# Designing a minibinder for ubiquitin-related modifier 1

How can a small helical protein grip a surface that is greasy in one place and acidic right beside it? This site on ubiquitin-related modifier 1 poses that problem. Its strands expose leucines and valines that favor burial, while nearby aspartates and glutamates pay a price if they lose water without gaining a polar partner.

Target sequence: MSDAAKGAAGPTIPITIEFTGGLELLFGNERKHKVSLPASMEDGNPTNIAYLLPYLVDNLMQDQRKEMFIMEDNVRPGILVLINDADWELEGEEKYELQAGDNIVFVSTLHGG

Starting 75-residue minibinder: SNLTPEEEELRALKLEVFERYRKQFKKAGMSDEEIEKLKEEFINSGSFMEHIAELRKKLKEARAKKKKRKKKKNQ

This is the structural model for those sequences.
């Protein structure tokens, strides 16, 4: 009990996550989620979207169909990722280093694969 | 309307996504007229991801154009 919160007070970054286009169904039908992530990954590098993806599956996803969101450690083909309204393809994709206050939107089509 | 439910849902999603791109196009200095043309092309055309690639291209062009204009004006 006494040491349970010890790591929780370390450096973290607050991030807002949004799911739309049907993805919210995998995450409790809730579009917007606020999370706090460690500022650095275990290897010492700044936390990036490649870290965020499995975090979302492990901590927020409420549906067992993981492949509707992640395939081969990256977003399923056909999912658009927006970083503060900018397409992640222009920001470094999964290597984008998260900043405090970032808003990350995941968009899928219901049938767009 | 003449759209199937799936087509209506896709159209609504495209509209929502386009509004986020509109914000970026405006920040990059693109005119409202050009933005509306891109909207019409995006909303009324084929696969979602193919049209996202076109929006990506246009945003890259607009950002590059704004960079040149800012550099020239900040003498």
């Amino acid at each position: 009990m006494s040491d349970a919160a010890k790591g929780a007070a370390g450096p973290t970054i607050p991030i807002t996550i949004e799911f739309t286009g049907g993805l919210e169904l995998l995450f409790g039908n809730e579009r917007k989620h606020k999370v706090s992530l460690p500022a650095s990954m275990e290897d010492g590098n700044p936390t990036n979207i490649a870290y965020l993806l499995p975090y979302l599956v492990d901590n927020l996803m409420q549906d067992q169909r993981k492949e509707m969101f992640i395939m081969e450690d990256n977003v399923r083909p056909g999912i658009l990722v927006l970083i503060n309204d900018a397409d992640w393809e222009l920001e470094g994709e999964e290597k984008y280093e998260l900043q405090a206050g970032d808003n990350i939107v995941f968009v899928s089509t219901l049938h767009g694969g | 309307s003449n759209l199937t439910p799936e087509e209506e849902e896709l159209r609504a999603l495209k509209l929502e996504v386009f509004e986020r791109y509109r914000k970026q196009f405006k920040k990059a200095g693109m005119s409202d007229e050009e933005i509306e043309k891109l909207k019409e092309e995006f909303i009324n055309s084929g696969s979602f991801m193919e049209h996202i690639a076109e929006l990506r291209k246009k945003l890259k062009e607009a950002r590059a154009k704004k960079k040149k204009r800012k550099k020239k004006k900040n003498q």

Helices 1 and 3 of the binder share the target's hydrophobic patch around Leu80 and Val107. Helix 1 also reaches the target's Glu18, Arg31 and Asp85, while helix 3 runs past Asp87, Glu89, Leu90 and Glu91.

Every structure here is predicted, and the effect of each sequence change is inferred from computation, with nothing measured. Each trial starts from the parent, the best design so far, and is compared with it. Substituted residues always belong to the binder, and the partners they touch to the target.

## The acidic edge

Trial 1. What do Lys23Arg and Ser31Thr do? Lys23 forms a salt bridge with the target's Asp85, while the binder's Ser31 sits in a loop without a lasting contact.

Result: The modelled interaction is essentially unchanged, and the parent stays. Arg23 keeps the bridge and Thr31 remains unengaged, although Glu6 loses touch with the target's His111. Either positive side chain seems to serve at 23.

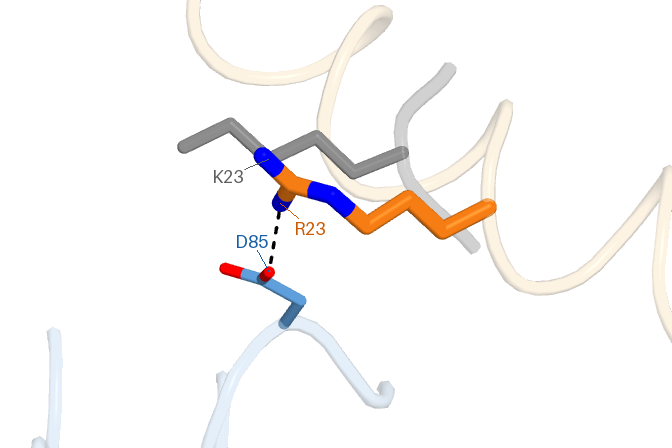
Lys23Arg beside the target's Asp85, with the old side chain gray, the new one orange and target residues blue. Dashes in these pictures mark polar contacts in a single prediction; the text follows the consensus of the predictions, so the two can differ.

Trial 2. What follows from Glu6Leu with Arg56Asn? Glu6, early in helix 1, rests against His111. Arg56, in helix 3, lies against Asp87 and Glu89 and forms a salt bridge with Asp87.

Result: The modelled interaction gets much stronger, and this design becomes the parent. Leu6 still meets His111, while Phe48 loses contact with Leu80 and Val107. Asn56 hydrogen-bonds to Asp87 and Glu89 and nestles against Asp87 and Leu90. A compact amide may fit here better than a long charged chain, though this pair alone cannot assign the credit.

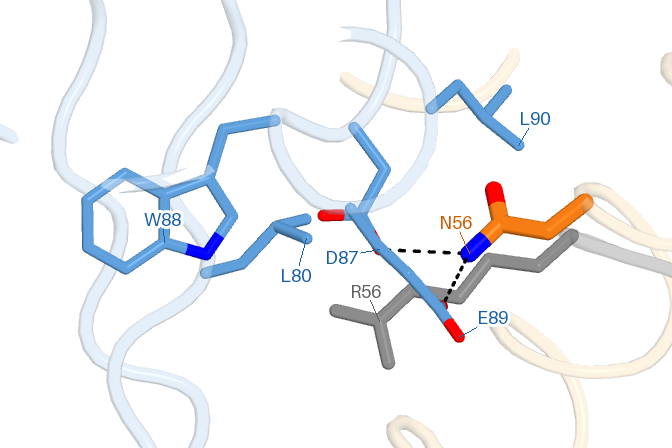
Arg56Asn near the target's Leu80, Asp87, Trp88, Glu89 and Leu90.

Trial 3. How does helix 1 respond to Lys23Tyr and Gln24Thr? Lys23 pairs with Asp85, and Gln24 leans on Asp85 while hydrogen-bonding to the backbone of Asn84.

Result: The modelled interaction gets weaker, so neither substitution is kept. Thr24 bonds to the backbone of Asp85, but Tyr23 finds no stable partner. Losing that contact could contribute, as could placing a beta-branched threonine in a helix.

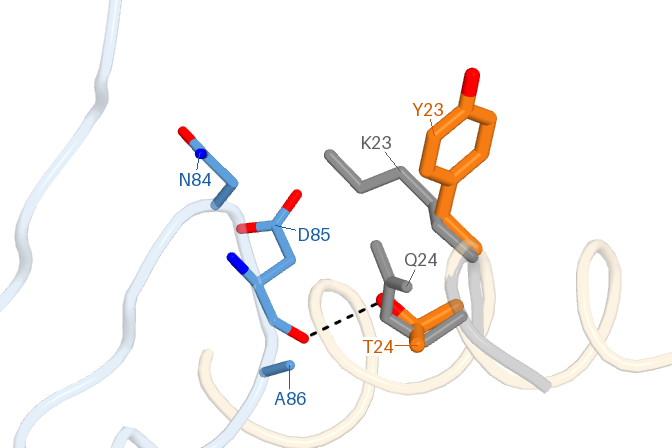
Gln24Thr and Lys23Tyr beside the target's Asn84, Asp85 and Ala86.

Trial 4. Where do Asn56Asp and Arg63Trp lead? Asn56 hydrogen-bonds to Asp87 and Glu89, and Arg63 makes a salt bridge with Glu91.

Result: The modelled interaction becomes far weaker, with no reliable placement of the binder, and the parent stands. Aspartate has asparagine's shape but lacks its donor group and would probably repel both carboxylates. Tryptophan also gives up a charge pair, so either could be responsible.

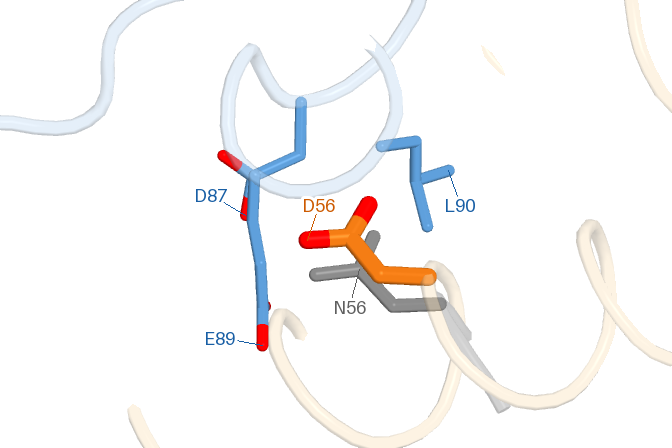
Asn56Asp, with the variant overlaid on the parent's pose, near the target's Asp87, Glu89 and Leu90.

## Helices 1 and 3 across the strands and loops

Trial 5. What happens with Glu16Lys and Tyr21Trp? Glu16 forms a salt bridge with the target's Arg31, while Tyr21 only grazes Leu82, Asp85 and Asp87.

Result: A much weaker modelled interaction rules out the pair, and the binder's position becomes uncertain. Lysine would turn attraction to Arg31 into repulsion, and tryptophan may crowd the acidic loop.

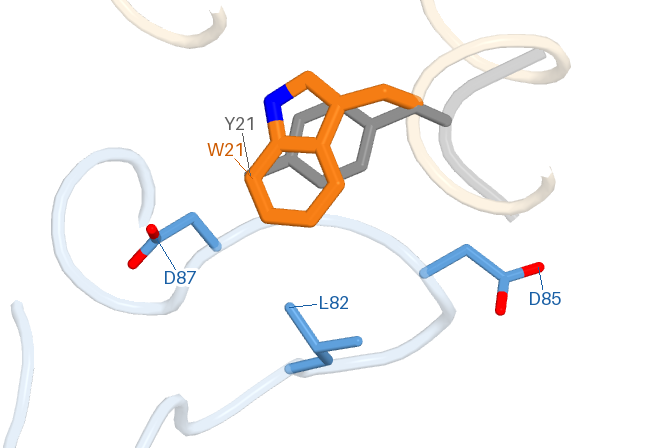
Tyr21Trp near the target's Leu82, Asp85 and Asp87.

Trial 6. What about Phe48Tyr with Asn56Lys, both in helix 3? Phe48 rests on Thr109, and Asn56 sits among Asp87, Glu89 and Leu90.

Result: The modelled interaction weakens sharply, leaving no trustworthy arrangement, and the parent remains. Lysine complements the local charge but may be too long to reproduce asparagine's bonds. The new hydroxyl at 48 might also be awkward to bury.

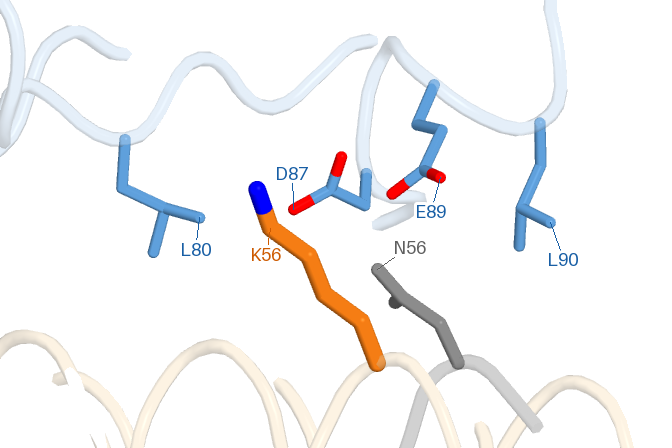
Asn56Lys near the target's Leu80, Asp87, Glu89 and Leu90.

Trial 7. How do Glu16Asp and Asn56Tyr fare? Glu16 reaches Arg31, while Asn56 bonds to Asp87 and Glu89.

Result: The pair is dropped because the modelled interaction gets far weaker, with no dependable docking. Aspartate keeps the charge at 16 but, being one carbon shorter, may fall short of Arg31. A tyrosine ring may simply not fit at 56.

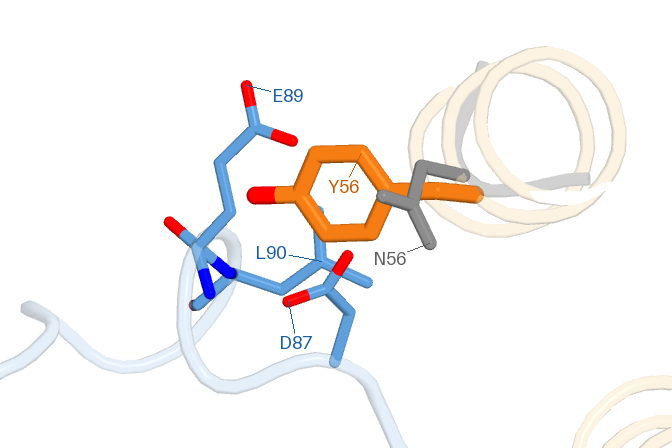
Asn56Tyr, with the variant superimposed on the parent's pose, beside the target's Asp87, Glu89 and Leu90.

Trial 8. What is the effect of Arg20Leu and Tyr21His? Arg20 forms salt bridges with Glu18 and Asp85, though it lies near the like charge of the target's Arg31. Tyr21 brushes Leu82, Asp85 and Asp87.

Result: The modelled interaction is much weaker, and the parent is retained. With the binder's placement unresolved, explanations are tentative: leucine may cover too little of the surface arginine spans, or histidine may sit poorly at 21.

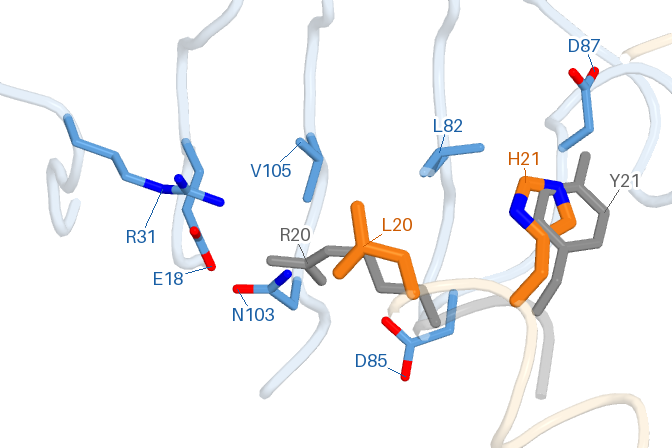
Arg20Leu and Tyr21His among the target's Glu18, Arg31, Leu82, Asp85, Asp87 and Val105.

## The region around the target's Thr109, Thr20 and Asp85

Trial 9. What comes of Leu6Glu and Met49Glu? Leu6 lies against His111 and Met49 against Thr109.

Result: The modelled interaction holds roughly level, and the parent carries on. Glu6 has no persistent contact, and Glu49 only skims Gly78 and Thr109, so both positions look peripheral. Since restoring Glu6 costs little here, Asn56 probably supplies most of the gain in trial 2.

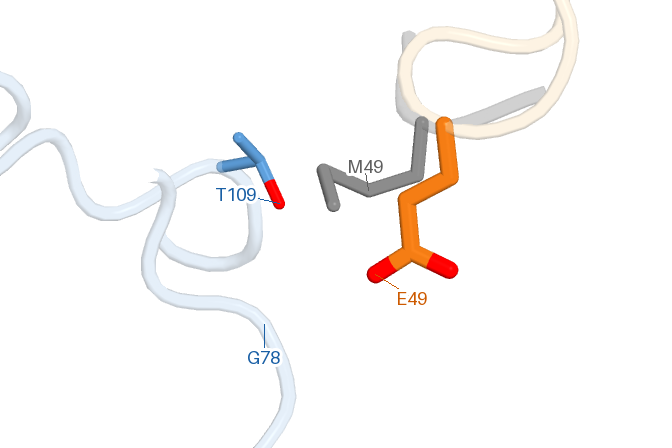
Met49Glu near the target's Gly78 and Thr109.

Trial 10. How about Glu16Ile with Lys23Glu? Glu16 pairs with the target's Arg31, and Lys23 with Asp85.

Result: The modelled interaction gets far weaker, no convincing complex emerges, and both substitutions are discarded. Isoleucine cannot pair with arginine, and Glu23 would face another acid. Every replacement of Glu16 has accompanied a large loss, but always alongside another suspect.

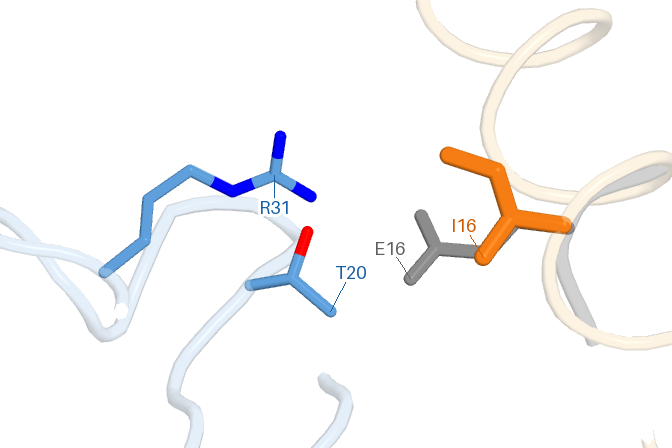
Glu16Ile beside the target's Thr20 and Arg31.

## Position 56 and the middle of helix 1

Trial 11. What do Ser45Ala and Asn56Arg bring? Ser45 is a loop residue with no regular target contact, while Asn56 bonds to Asp87 and Glu89 and touches Leu90.

Result: The modelled interaction weakens greatly, so the parent stays. Arg56 forms salt bridges with both acids but misses Leu90. Elsewhere, Tyr21 gains a hydrogen bond to Asp87, Met49 meets Gly78, and Leu13 leaves Thr20. Ala45 remains uninvolved, which points to arginine, whose length may shift how the helices sit. Salt bridges alone do not guarantee a better fit.

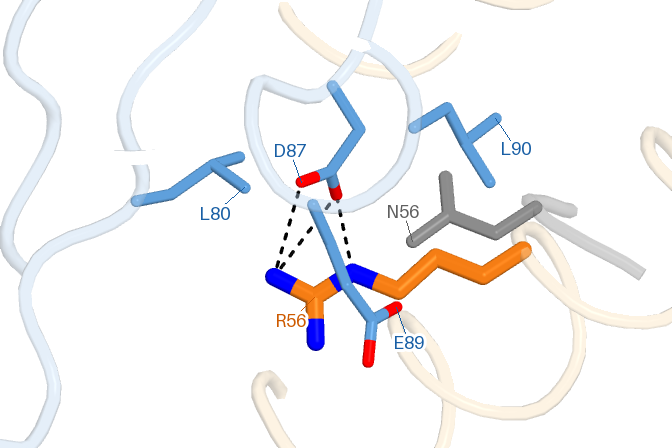
Asn56Arg near the target's Leu80, Asp87, Glu89 and Leu90.

Trial 12. How does the interface take Leu13Tyr and Leu59Arg? Leu13 fits against Thr20, Gly21 and Val107, and Leu59 against Leu90.

Result: The outcome is a far weaker modelled interaction with no credible binding geometry, and the pair is set aside. Tyrosine may be too bulky so near the backbone at Gly21, while arginine puts a charge in a leucine-to-leucine contact.

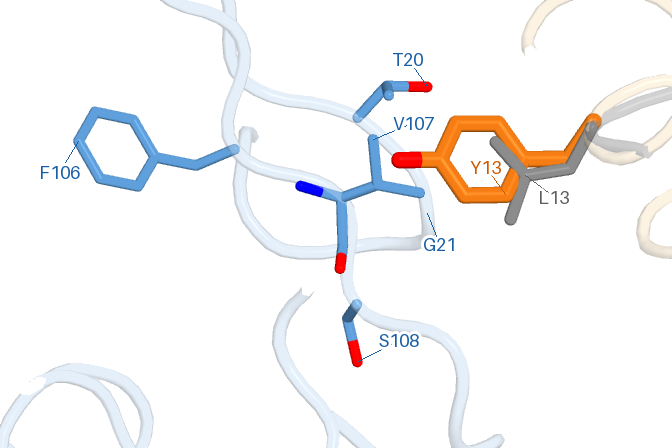
Leu13Tyr, with the variant laid over the parent's pose, near the target's Thr20, Gly21, Phe106, Val107 and Ser108.

Trial 13. What changes with Leu10Met and Arg20Tyr? Leu10 has no consistent partner, whereas Arg20 bridges Glu18 and Asp85 close to the target's Arg31.

Result: The modelled interaction gets weaker, and the parent is kept. Met10 lightly touches Thr109 and His111. Tyr20 hydrogen-bonds to Arg31 and covers Leu82, Asp85 and Val105, but Leu13 loses Thr20 and Arg63 loses Glu91. The new packing may not repay these losses, though the contacts do not single out a cause.

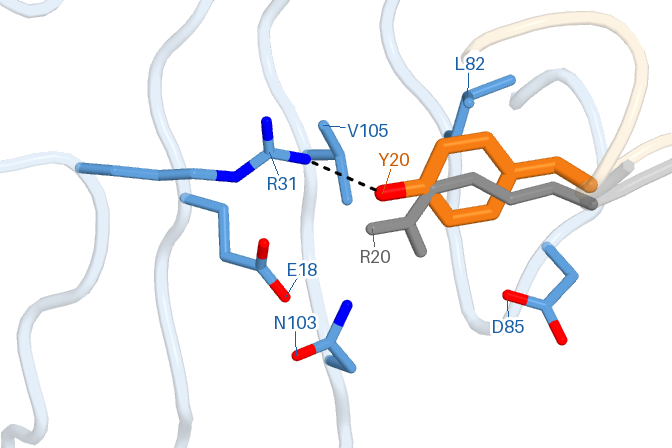
Arg20Tyr among the target's Glu18, Arg31, Leu82, Asp85, Asn103 and Val105.

Trial 14. What if Met49Glu is combined with Asn56Arg? Met49 contacts Thr109, and Asn56 engages Asp87, Glu89 and Leu90.

Result: Once more the modelled interaction is far weaker, and nothing is carried forward. Glu49 just reaches Thr109, and Arg56 bridges both acids without touching Leu90. Tyr21 bonds to Asp87, while Gln24 loses its bond to Asn84. Because Met49Glu is tolerated in trial 9, arginine is the likely cause.

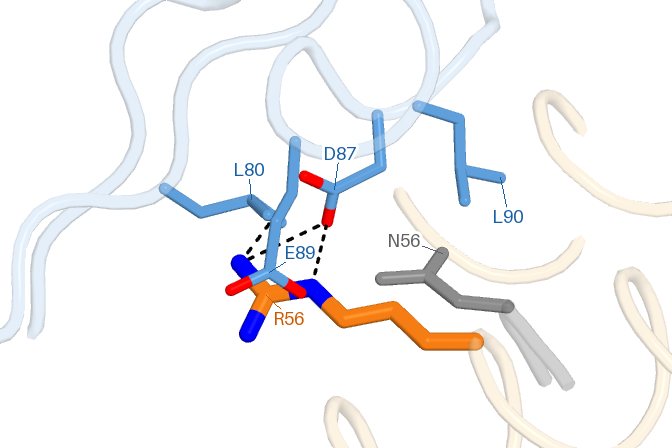
Asn56Arg beside the target's Leu80, Asp87, Glu89 and Leu90.

## The target's loop from Asn84 to Asp87 and its neighbors

Trial 15. What do Tyr21Leu and Gln24Ser do? Tyr21 makes glancing contact with Leu82, Asp85 and Asp87. Gln24 rests on Asp85 and bonds to the backbone of Asn84.

Result: The modelled interaction gets stronger, making this the new parent. Leu21 brushes Leu82, Asp85 and Ala86, and Ser24 hydrogen-bonds to the backbone of Asp85. Glu16 gains a hydrogen bond to Thr20, which Leu13 leaves. Arg20 and Lys23 both lose their salt bridges to Asp85, though Lys23 now lies against it. Smaller side chains may let helix 1 settle better. Thr24 makes the same backbone bond in trial 3, so that bond alone is unlikely to explain the gain.

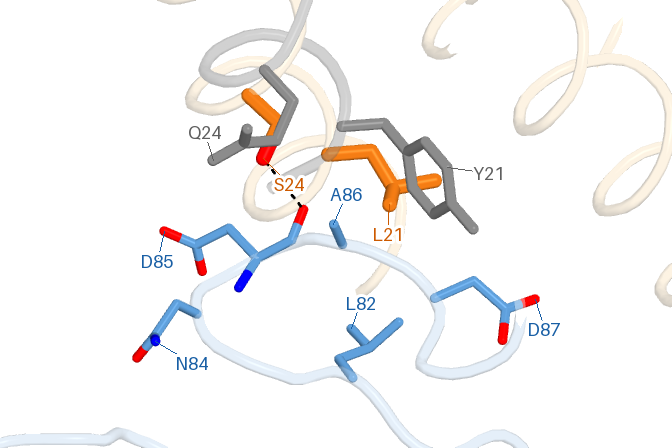
Gln24Ser and Tyr21Leu along the target's Leu82, Asn84, Asp85, Ala86 and Asp87.

Trial 16. How do Arg20Phe and Lys60Arg compare? Arg20 now pairs with Glu18 and lies across Leu82 and Val105, still near the target's Arg31. Lys60 rests on Leu90.

Result: The modelled interaction stays about the same, and so does the choice of parent. Phe20 covers Leu82, Asp85 and Val105, and Arg60 keeps the Leu90 contact. In this parent, ring packing and relief from Arg31's charge may offset the lost salt bridge.

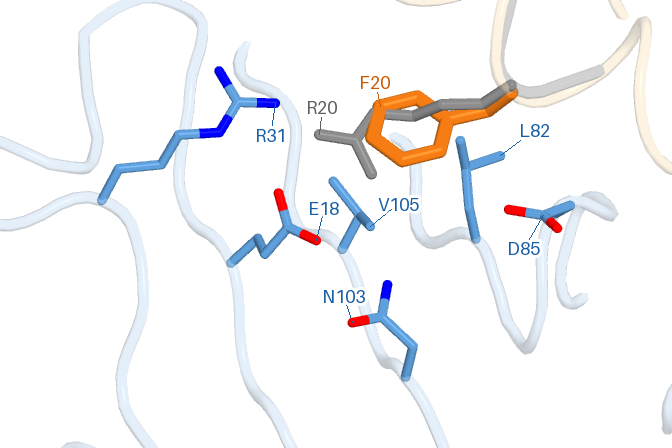
Arg20Phe among the target's Glu18, Arg31, Leu82, Asp85, Asn103 and Val105.

Trial 17. What follows from Ser24Met and Asn56Arg? Ser24 bonds to the backbone of Asp85, and Asn56 to Asp87 and Glu89.

Result: The modelled interaction gets much weaker, and the parent stands. Met24 reaches Ala86, Asp87 and Leu90, while Arg56 forms a salt bridge with Asp87. Arg20 regains Asp85, Phe48 meets Val107 and Met49 meets Gly78, but Glu16 loses Thr20 and Val17 loses Leu80. The longer side chains appear to reseat the binder, consistent with the earlier Arg56 results, although methionine may share the blame.

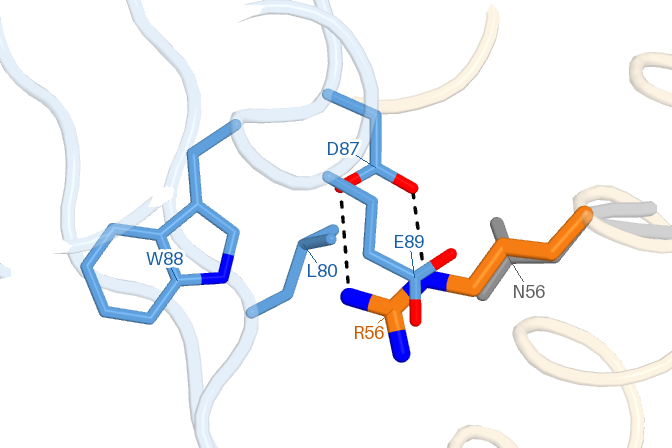
Asn56Arg, with the parent overlaid on the new pose, near the target's Leu80, Asp87, Trp88 and Glu89.

## What this target asks of a binder

The best design comes from trial 15 and carries Glu6Leu, Tyr21Leu, Gln24Ser and Arg56Asn. Its modelled interaction is far stronger than that of the starting design, and its interface is predicted with confidence.

Final sequence: SNLTPLEEELRALKLEVFERLRKSFKKAGMSDEEIEKLKEEFINSGSFMEHIAELNKKLKEARAKKKKRKKKKNQ

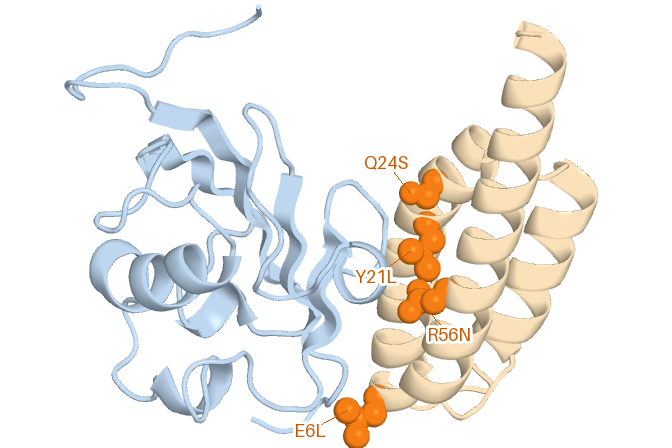
The final complex, with the target pale blue, the binder pale orange and side chains that differ from the start shown as orange spheres.

The predictions most clearly favor a small, neutral hydrogen-bond donor at binder position 56, where asparagine meets the target's Asp87, Glu89 and Leu90. They also favor the compact pair Leu21 and Ser24 beside the Asp85 loop.

The modelled hydrophobic contact rests on the binder's Leu13, Val17 and Ile52 over the target's Val107 and Leu80, with Leu59 on Leu90. Val17 and Ile52 are never varied, so only their contacts speak for them. At the edges, the predictions support keeping Glu16 opposite the target's Arg31, Arg63 opposite Glu91, and lysine or arginine at 23, although this evidence comes from paired substitutions. Position 20 accepts arginine or, in the final setting, phenylalanine, and positions 6 and 49 appear forgiving.

The predictions argue against charged or bulky residues at 56, and more tentatively against large rings at 13 and 21 or an acid at 23. On this acidic surface, they favor side chains that fit closely over those that merely add salt bridges.